# Editing a nanobody against a bacterial lipoprotein

The target is a periplasmic or secreted lipoprotein from bacteria.

Target sequence: MGTIPVLKPSEVSAILERLGFAVTRQRGSHKQFRHPDGRGTTVPFHKGRDISPILLRQIAHDISMNIEDFLSHKK

Starting nanobody, numbered sequentially: QVQLQESGGGLVEAGGSLRLSCLGSGLISSLAGVGWFRQAPGKEREFVASIISRNGFTNYADSVKGRFTISRDNAKNTVYLQMSSLKPEDTAVYYCAGVDSDGAKVWGQGTQVTVSS

The two are predicted to dock like this:
């Protein structure tokens, strides 16, 4: 299977929203995402900085998903 | 703080349809997202469907895709779960839940759905 990509923060946000996570509080350059089931994670929105594969794995872990399932919702 | 109240549960034959309603005590559109969950006896509560207030995106558990539809009617301050092609395994207490703009969770009291074979 392929390498874990580097994604833009907007692409990660779109994946999270497709999974039912809504943006709630934003603190500086970080947006908080929460699901009605209580899961949550935080995504940094720094200008010119993409989300590394290490951070993508952490985001997937925060929401109790493996990275492959998480990435399958990219579109 | 918005409070949620479910209604519309009942007994229905397999293959039948039922619509659940989730009414807010305050504006349900002020919640960042609203979802439906269910819990069968002896099982853990599981996700069924959700809708995001900002963009209307919906998400469904695989077990209900194609059979259930979540929707909202802001004029009636209500989120719906339209259930079709019901199966005995859909029998559960169904809960409406939401997350407010601060990330706090709210849960309804639950409504029983029983699907007879």
């Amino acid at each position: 299977m392929g390498t874990i990509p580097v994604l833009k923060p907007s692409e990660v946000s779109a994946i999270l929203e497709r999974l039912g996570f809504a943006v709630t509080r934003q603190r500086g350059s970080h947006k908080q995402f929460r699901h009605p089931d209580g899961r949550g994670t935080t995504v940094p929105f720094h200008k010119g900085r993409d989300i590394s594969p290490i951070l993508l794995r952490q985001i997937a872990h925060d929401i109790s998903m493996n990275i492959e399932d998480f990435l399958s919702h990219k579109k | 703080q918005v409070q949620l109240q479910e209604s519309g549960g009942g007994l229905v034959e397999a293959g039948g349809s039922l619509r659940l309603s989730c009414l807010g005590s305050g504006l349900i559109s002020s919640l960042a997202g609203v979802g439906w969950f269910r819990q069968a006896p002896g099982k853990e509560r599981e996700f069924v469907a959700s809708i995001i207030s900002r963009n209307g995106f919906t998400n469904y558990a695989d077990s209900v895709k194609g059979r259930f539809t979540i929707s909202r009617d802001n004029a009636k301050n209500t989120v719906y779960l339209q259930m079709s092609s019901l199966k005995p395994e859909d029998t559960a207490v169904y809960y409406c839940a939401g997350v407010d703009s601060d990330g706090a969770k709210v849960w309804g009291q639950g409504t029983q759905v029983t699907v007879s074979s």

Every structure and binding effect described here is computed rather than measured.

## S50L

Is S50L, in the binder's CDR2, good or bad for binding? Very bad, by prediction. S50 only grazes target G20 and H35, and with leucine the nanobody can no longer be placed reliably on the target. There may be too little room for a larger side chain. The starting design remains the current lead.

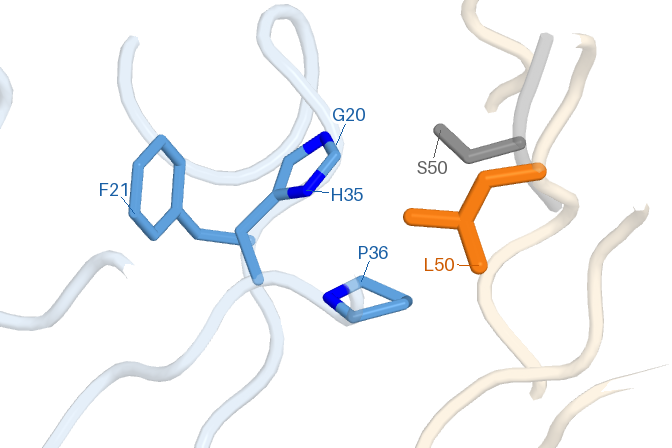
S50L near target G20, F21, H35 and P36, with the old side chain gray, the new one orange and target residues blue. Each close-up shows one of several predicted models, with close polar atoms joined by dashes; the description keeps to bonds found in a majority of the models.

## K105S

Is K105S, in CDR3, likely to hurt the interaction? No, it is predicted to help, and this variant becomes the current lead. Lysine brushes target P36, D37 and G38, while serine brushes P36 and G38. Binder F57 also loses its packing against target R18. These contacts do not explain the gain.

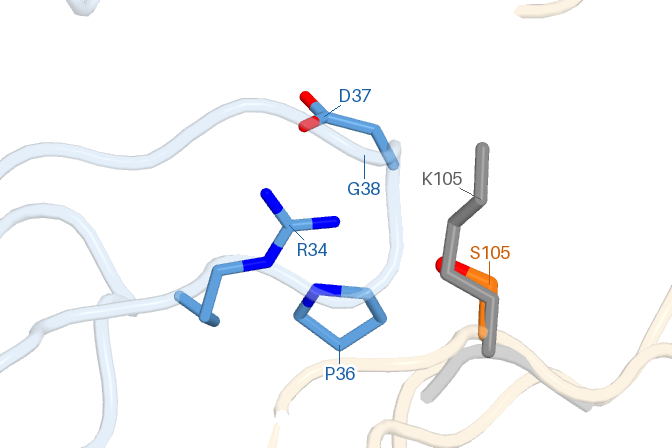
K105S beside target R34, P36, D37 and G38.

## A97T

Does A97T, at the base of CDR3, gain affinity? No, predicted affinity falls, so alanine stays. Both residues make only glancing contact with target P36, but binder I52 stops resting against target E17. Threonine's branched side chain may nudge the surrounding loops out of position.

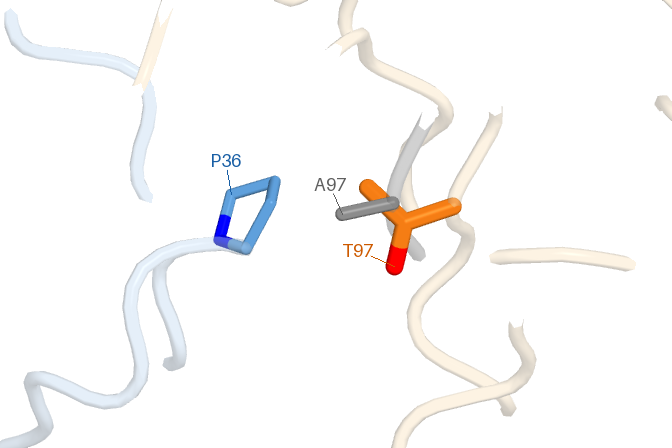
A97T beside target P36.

## N55R and F57N

Are N55R and F57N, together in CDR2, good or bad for binding? Neither, by prediction, and they are not kept. Position 55 trades a hydrogen bond to target E17 for a salt bridge, and position 57 trades packing against E17 for a hydrogen bond. However, binder R54 loses its own bridge to E17, and packing shifts at binder F37, F47, N59 and A97. The gains and losses plausibly cancel.

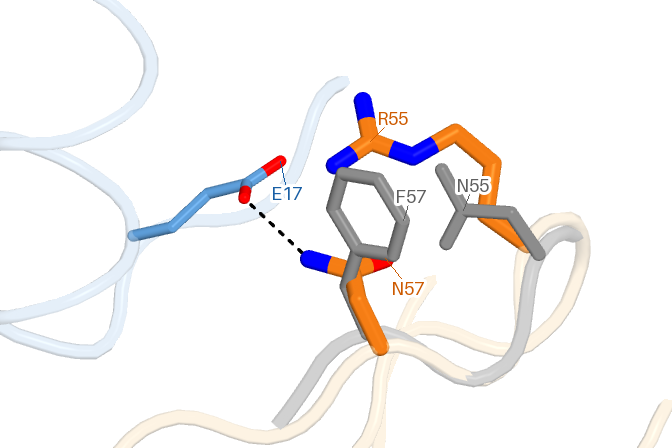
N55R and F57N around target E17, with the old binder laid onto the new pose.

## G33V and F57I

Would you expect G33V with F57I to hurt the interaction? No, predicted binding improves, and both edits enter the current lead. In CDR1, G33 hardly reaches target A22 and P36, whereas valine lays a nonpolar side chain against both. I57 rests against target E17, as phenylalanine does before the edit. The new packing could contribute, but neither edit is tested alone.

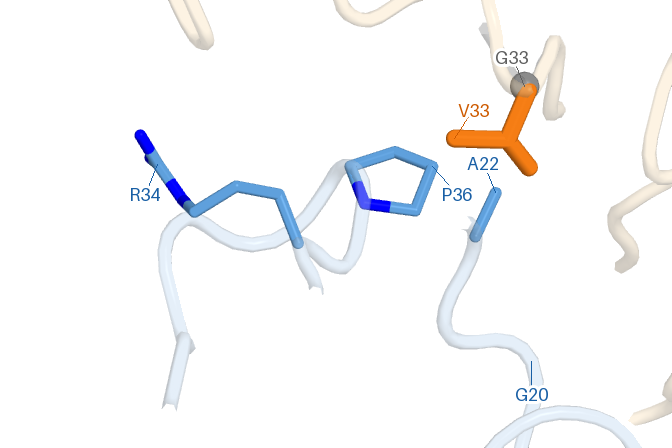
G33V among target G20, A22, R34 and P36.

## V99Q

Is V99Q, in CDR3, an edit that raises affinity? No, predicted affinity drops sharply, and valine stays. V99 lies against target R34 and P36, while the glutamine variant has no dependable binding pose. A longer, polar side chain probably suits this patch poorly.

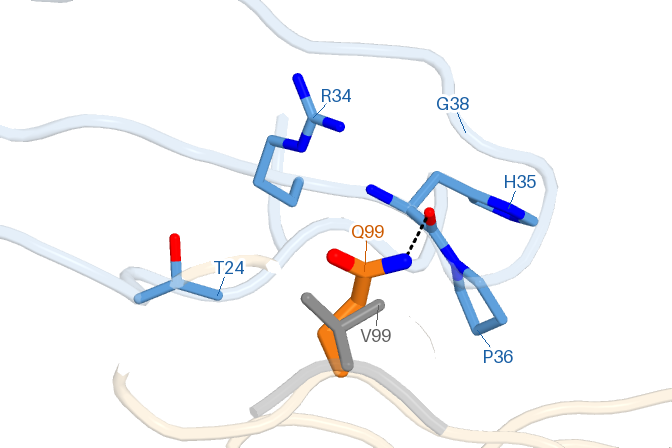
V99Q near target T24, R34, H35, P36 and G38.

## S50A and R54K

Good or bad for binding: S50A with R54K? Neither, as modelled, so the current lead stands. Alanine gives up serine's faint contact with target G20, and lysine preserves arginine's salt bridge to target E17. Both CDR2 edits are conservative, keeping one residue small and the other positive, which may be why the pair is tolerated.

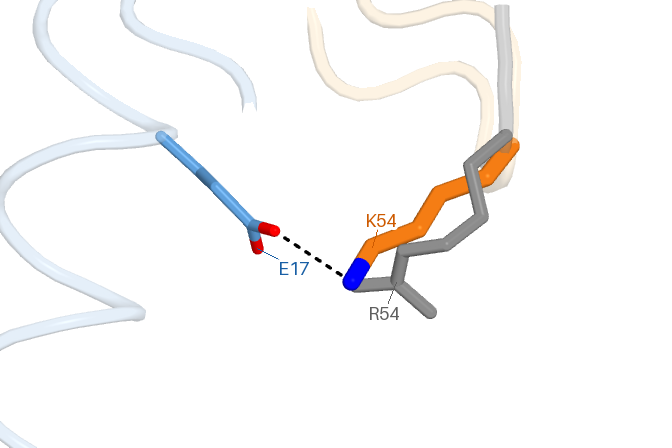
R54K beside target E17.

## D100W and G103K

Are D100W and G103K, both in CDR3, likely to hurt the interaction? Yes, predicted binding weakens, and both are dropped. D100 skims target T24, but tryptophan finds no lasting contact. G103's backbone hydrogen bond to target R34 fades to a light touch with lysine.

New hydrogen bonds, from binder S101 to target T24 and from binder S105 to target P36, evidently do not compensate. An unpartnered aromatic ring or a positive charge near R34 could be the cost.

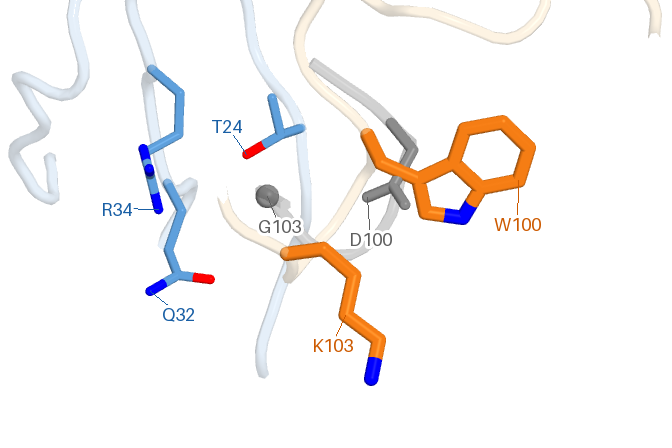
D100W and G103K with target T24, Q32 and R34.

## D102E

Does D102E increase affinity? No, computed affinity is about the same, and aspartate stays. In the current lead, this CDR3 residue only grazes target R25 and Q32, while the longer glutamate forms a salt bridge with R25. Such a bridge may earn little when both charges could be satisfied by water instead.

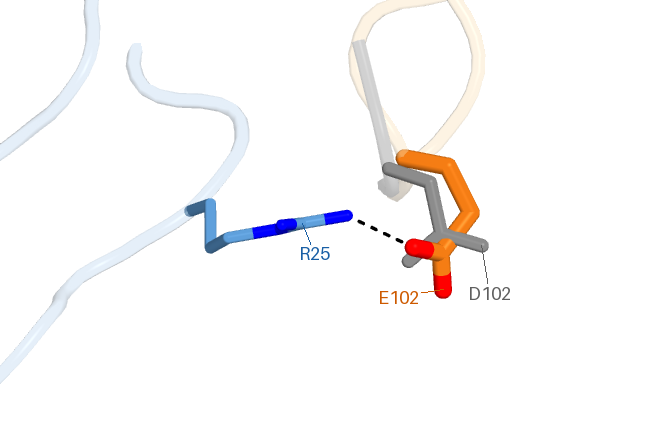
D102E beside target R25.

## S101A

Is S101A, next door in CDR3, good or bad for binding? The prediction is neutral, so serine stays. Light contact with target T24 and R25 gives way to a hydrogen bond between the backbones of binder A101 and target R25. Meanwhile, binder G103 loses its backbone bond to target R34, so one bond may simply replace another.

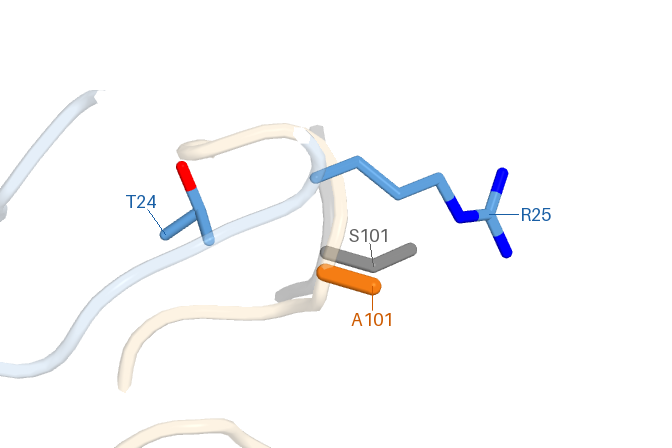
S101A near target T24 and R25.

## V99P

Should we expect V99P to hurt the interaction? No, it is predicted to help, and this variant becomes the current lead. Valine sits against target R34 and P36, and proline against T24 and R34. Binder A32 gains packing with target A22, although binder N59 loses its packing with target L19 and binder G103 its bond to R34.

Unlike glutamine, proline remains compact and nonpolar. Its ring also restricts the backbone, which may hold CDR3 in a suitable shape.

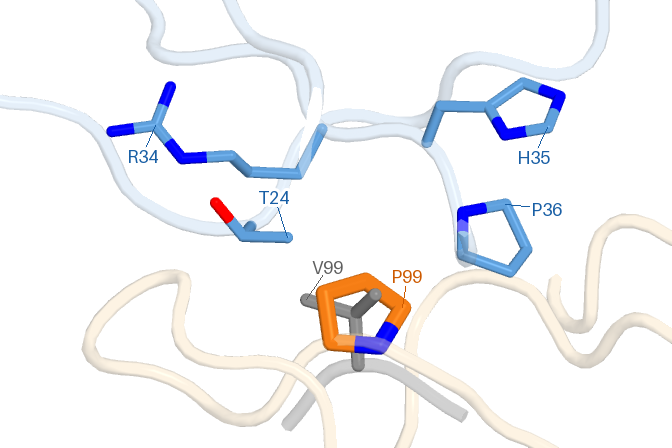
V99P among target T24, R34, H35 and P36.

## S101A alongside P99

With P99 in place, does S101A raise affinity? No, predicted affinity again hardly moves, and serine stays. Its slight contact with target T24 and R25 is replaced by a hydrogen bond from alanine's backbone to R25. No bond is lost elsewhere this time, which suggests that the new one is worth little in itself.

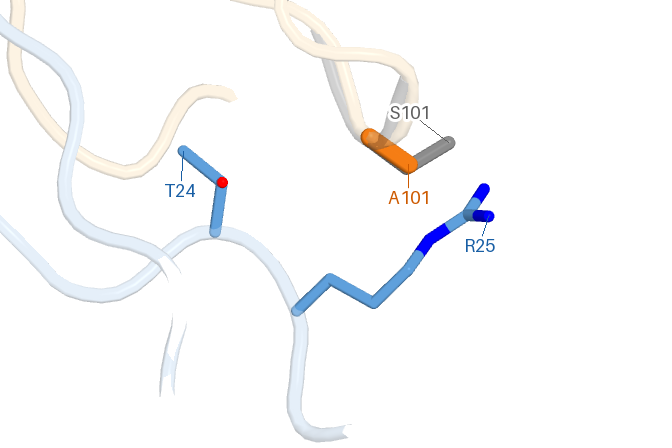
S101A beside target T24 and R25.

## N59G and S105D

Good or bad for binding: N59G with S105D? Very bad, by prediction, and neither is kept. In CDR2, N59 brushes target R18, L19 and G20, while glycine brushes only R18. S105 by now hydrogen-bonds to the backbone of target P36 and G38. Aspartate exchanges those bonds for a salt bridge with target R34, and binder G103 regains its bond to R34.

Losing serine's bonds or loosening CDR2 with glycine could explain the fall, but this variant cannot separate the two.

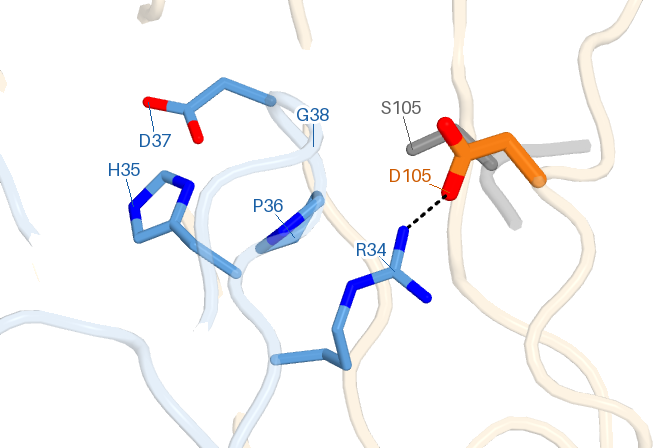
S105D near target R34, H35, P36, D37 and G38.

## N59Q and G103R

Are N59Q and G103R likely to harm the interaction? Yes, modelled binding is weaker, so the current lead stands. Of asparagine's light contacts with target R18, L19 and G20, glutamine keeps only R18. Position 103 goes from grazing target R34 to bonding with it through the binder's backbone, while binder A32 loses its packing with target A22. That loss, or a positive charge beside R34, may outweigh the bond.

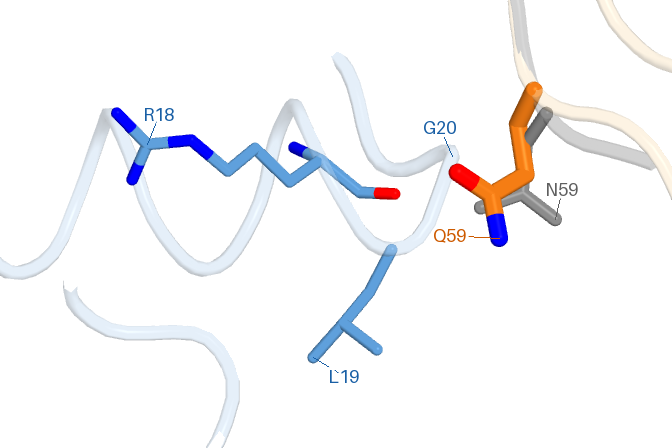
N59Q near target R18, L19 and G20.

## A104E

Does A104E, in CDR3, bring a gain in affinity? No, predicted affinity is essentially unchanged, and alanine stays. Neither side chain holds a contact with the target, which probably explains the tolerance. Binder N59 regains packing with target L19, to no clear benefit.

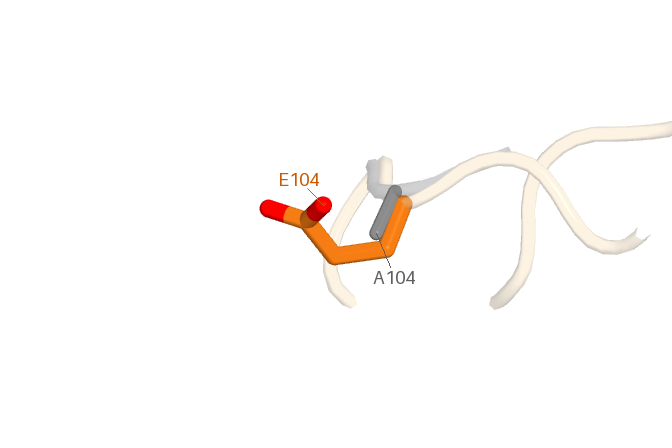
A104E, with no target residue close enough to be drawn.

## A32E and S105M

Are A32E and S105M good or bad for binding? They are predicted to be very bad, and both are discarded. In the current lead, A32 of CDR1 nestles against target A22 and T24, and S105 bonds to the backbone of target P36 and G38. The variant yields no trustworthy pose. Glutamate may crowd a small site with a charge, and methionine lacks serine's hydroxyl, so either edit could be responsible.

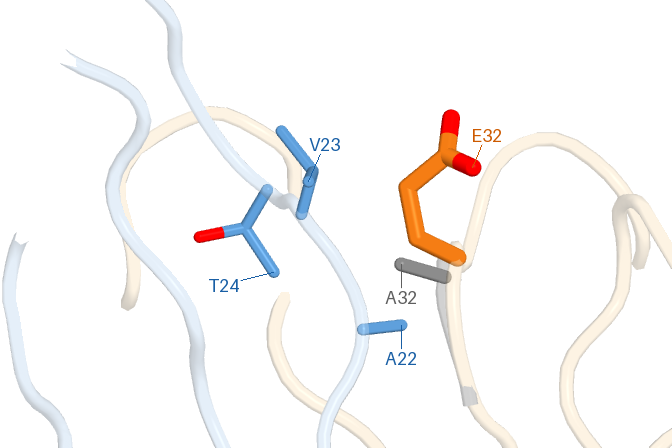
A32E near target A22, V23 and T24.

## G33V, F57I, V99P and K105S together

The best design carries these four edits. Its predicted binding is far better than that of the start, and its modelled interface is moderately confident.

Final sequence: QVQLQESGGGLVEAGGSLRLSCLGSGLISSLAVVGWFRQAPGKEREFVASIISRNGITNYADSVKGRFTISRDNAKNTVYLQMSSLKPEDTAVYYCAGPDSDGASVWGQGTQVTVSS

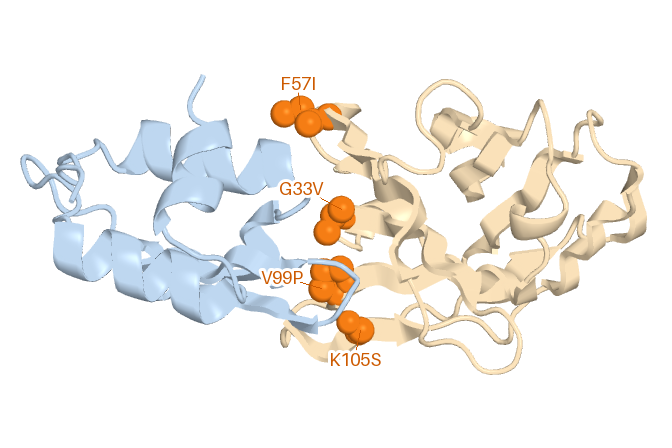
The whole final complex, with the target pale blue, the binder pale orange and side chains that differ from the start as orange spheres.

So what does this target want from a binder? The predictions favor compact, nonpolar side chains against target A22, T24, R34 and P36, supplied by binder A32, V33 and P99. Beside them, the binder's framework aromatics F37 and F47 cover target H35 to D37. Target E17 is met by packing from binder I52 and I57 and a hydrogen bond from N55. A small hydroxyl-bearing residue at binder position 105 suits the backbone of target P36 and G38, and either acidic residue at 102 can pair with target R25.

The predictions disfavor leucine at binder position 50, threonine at 97 and glutamine at 99. Less certainly, because these edits come in pairs, they argue against replacing binder A32, N59 or S105, or placing tryptophan at 100 or a positive residue at 103. An added salt bridge or hydrogen bond is not, by itself, a reason to expect tighter binding.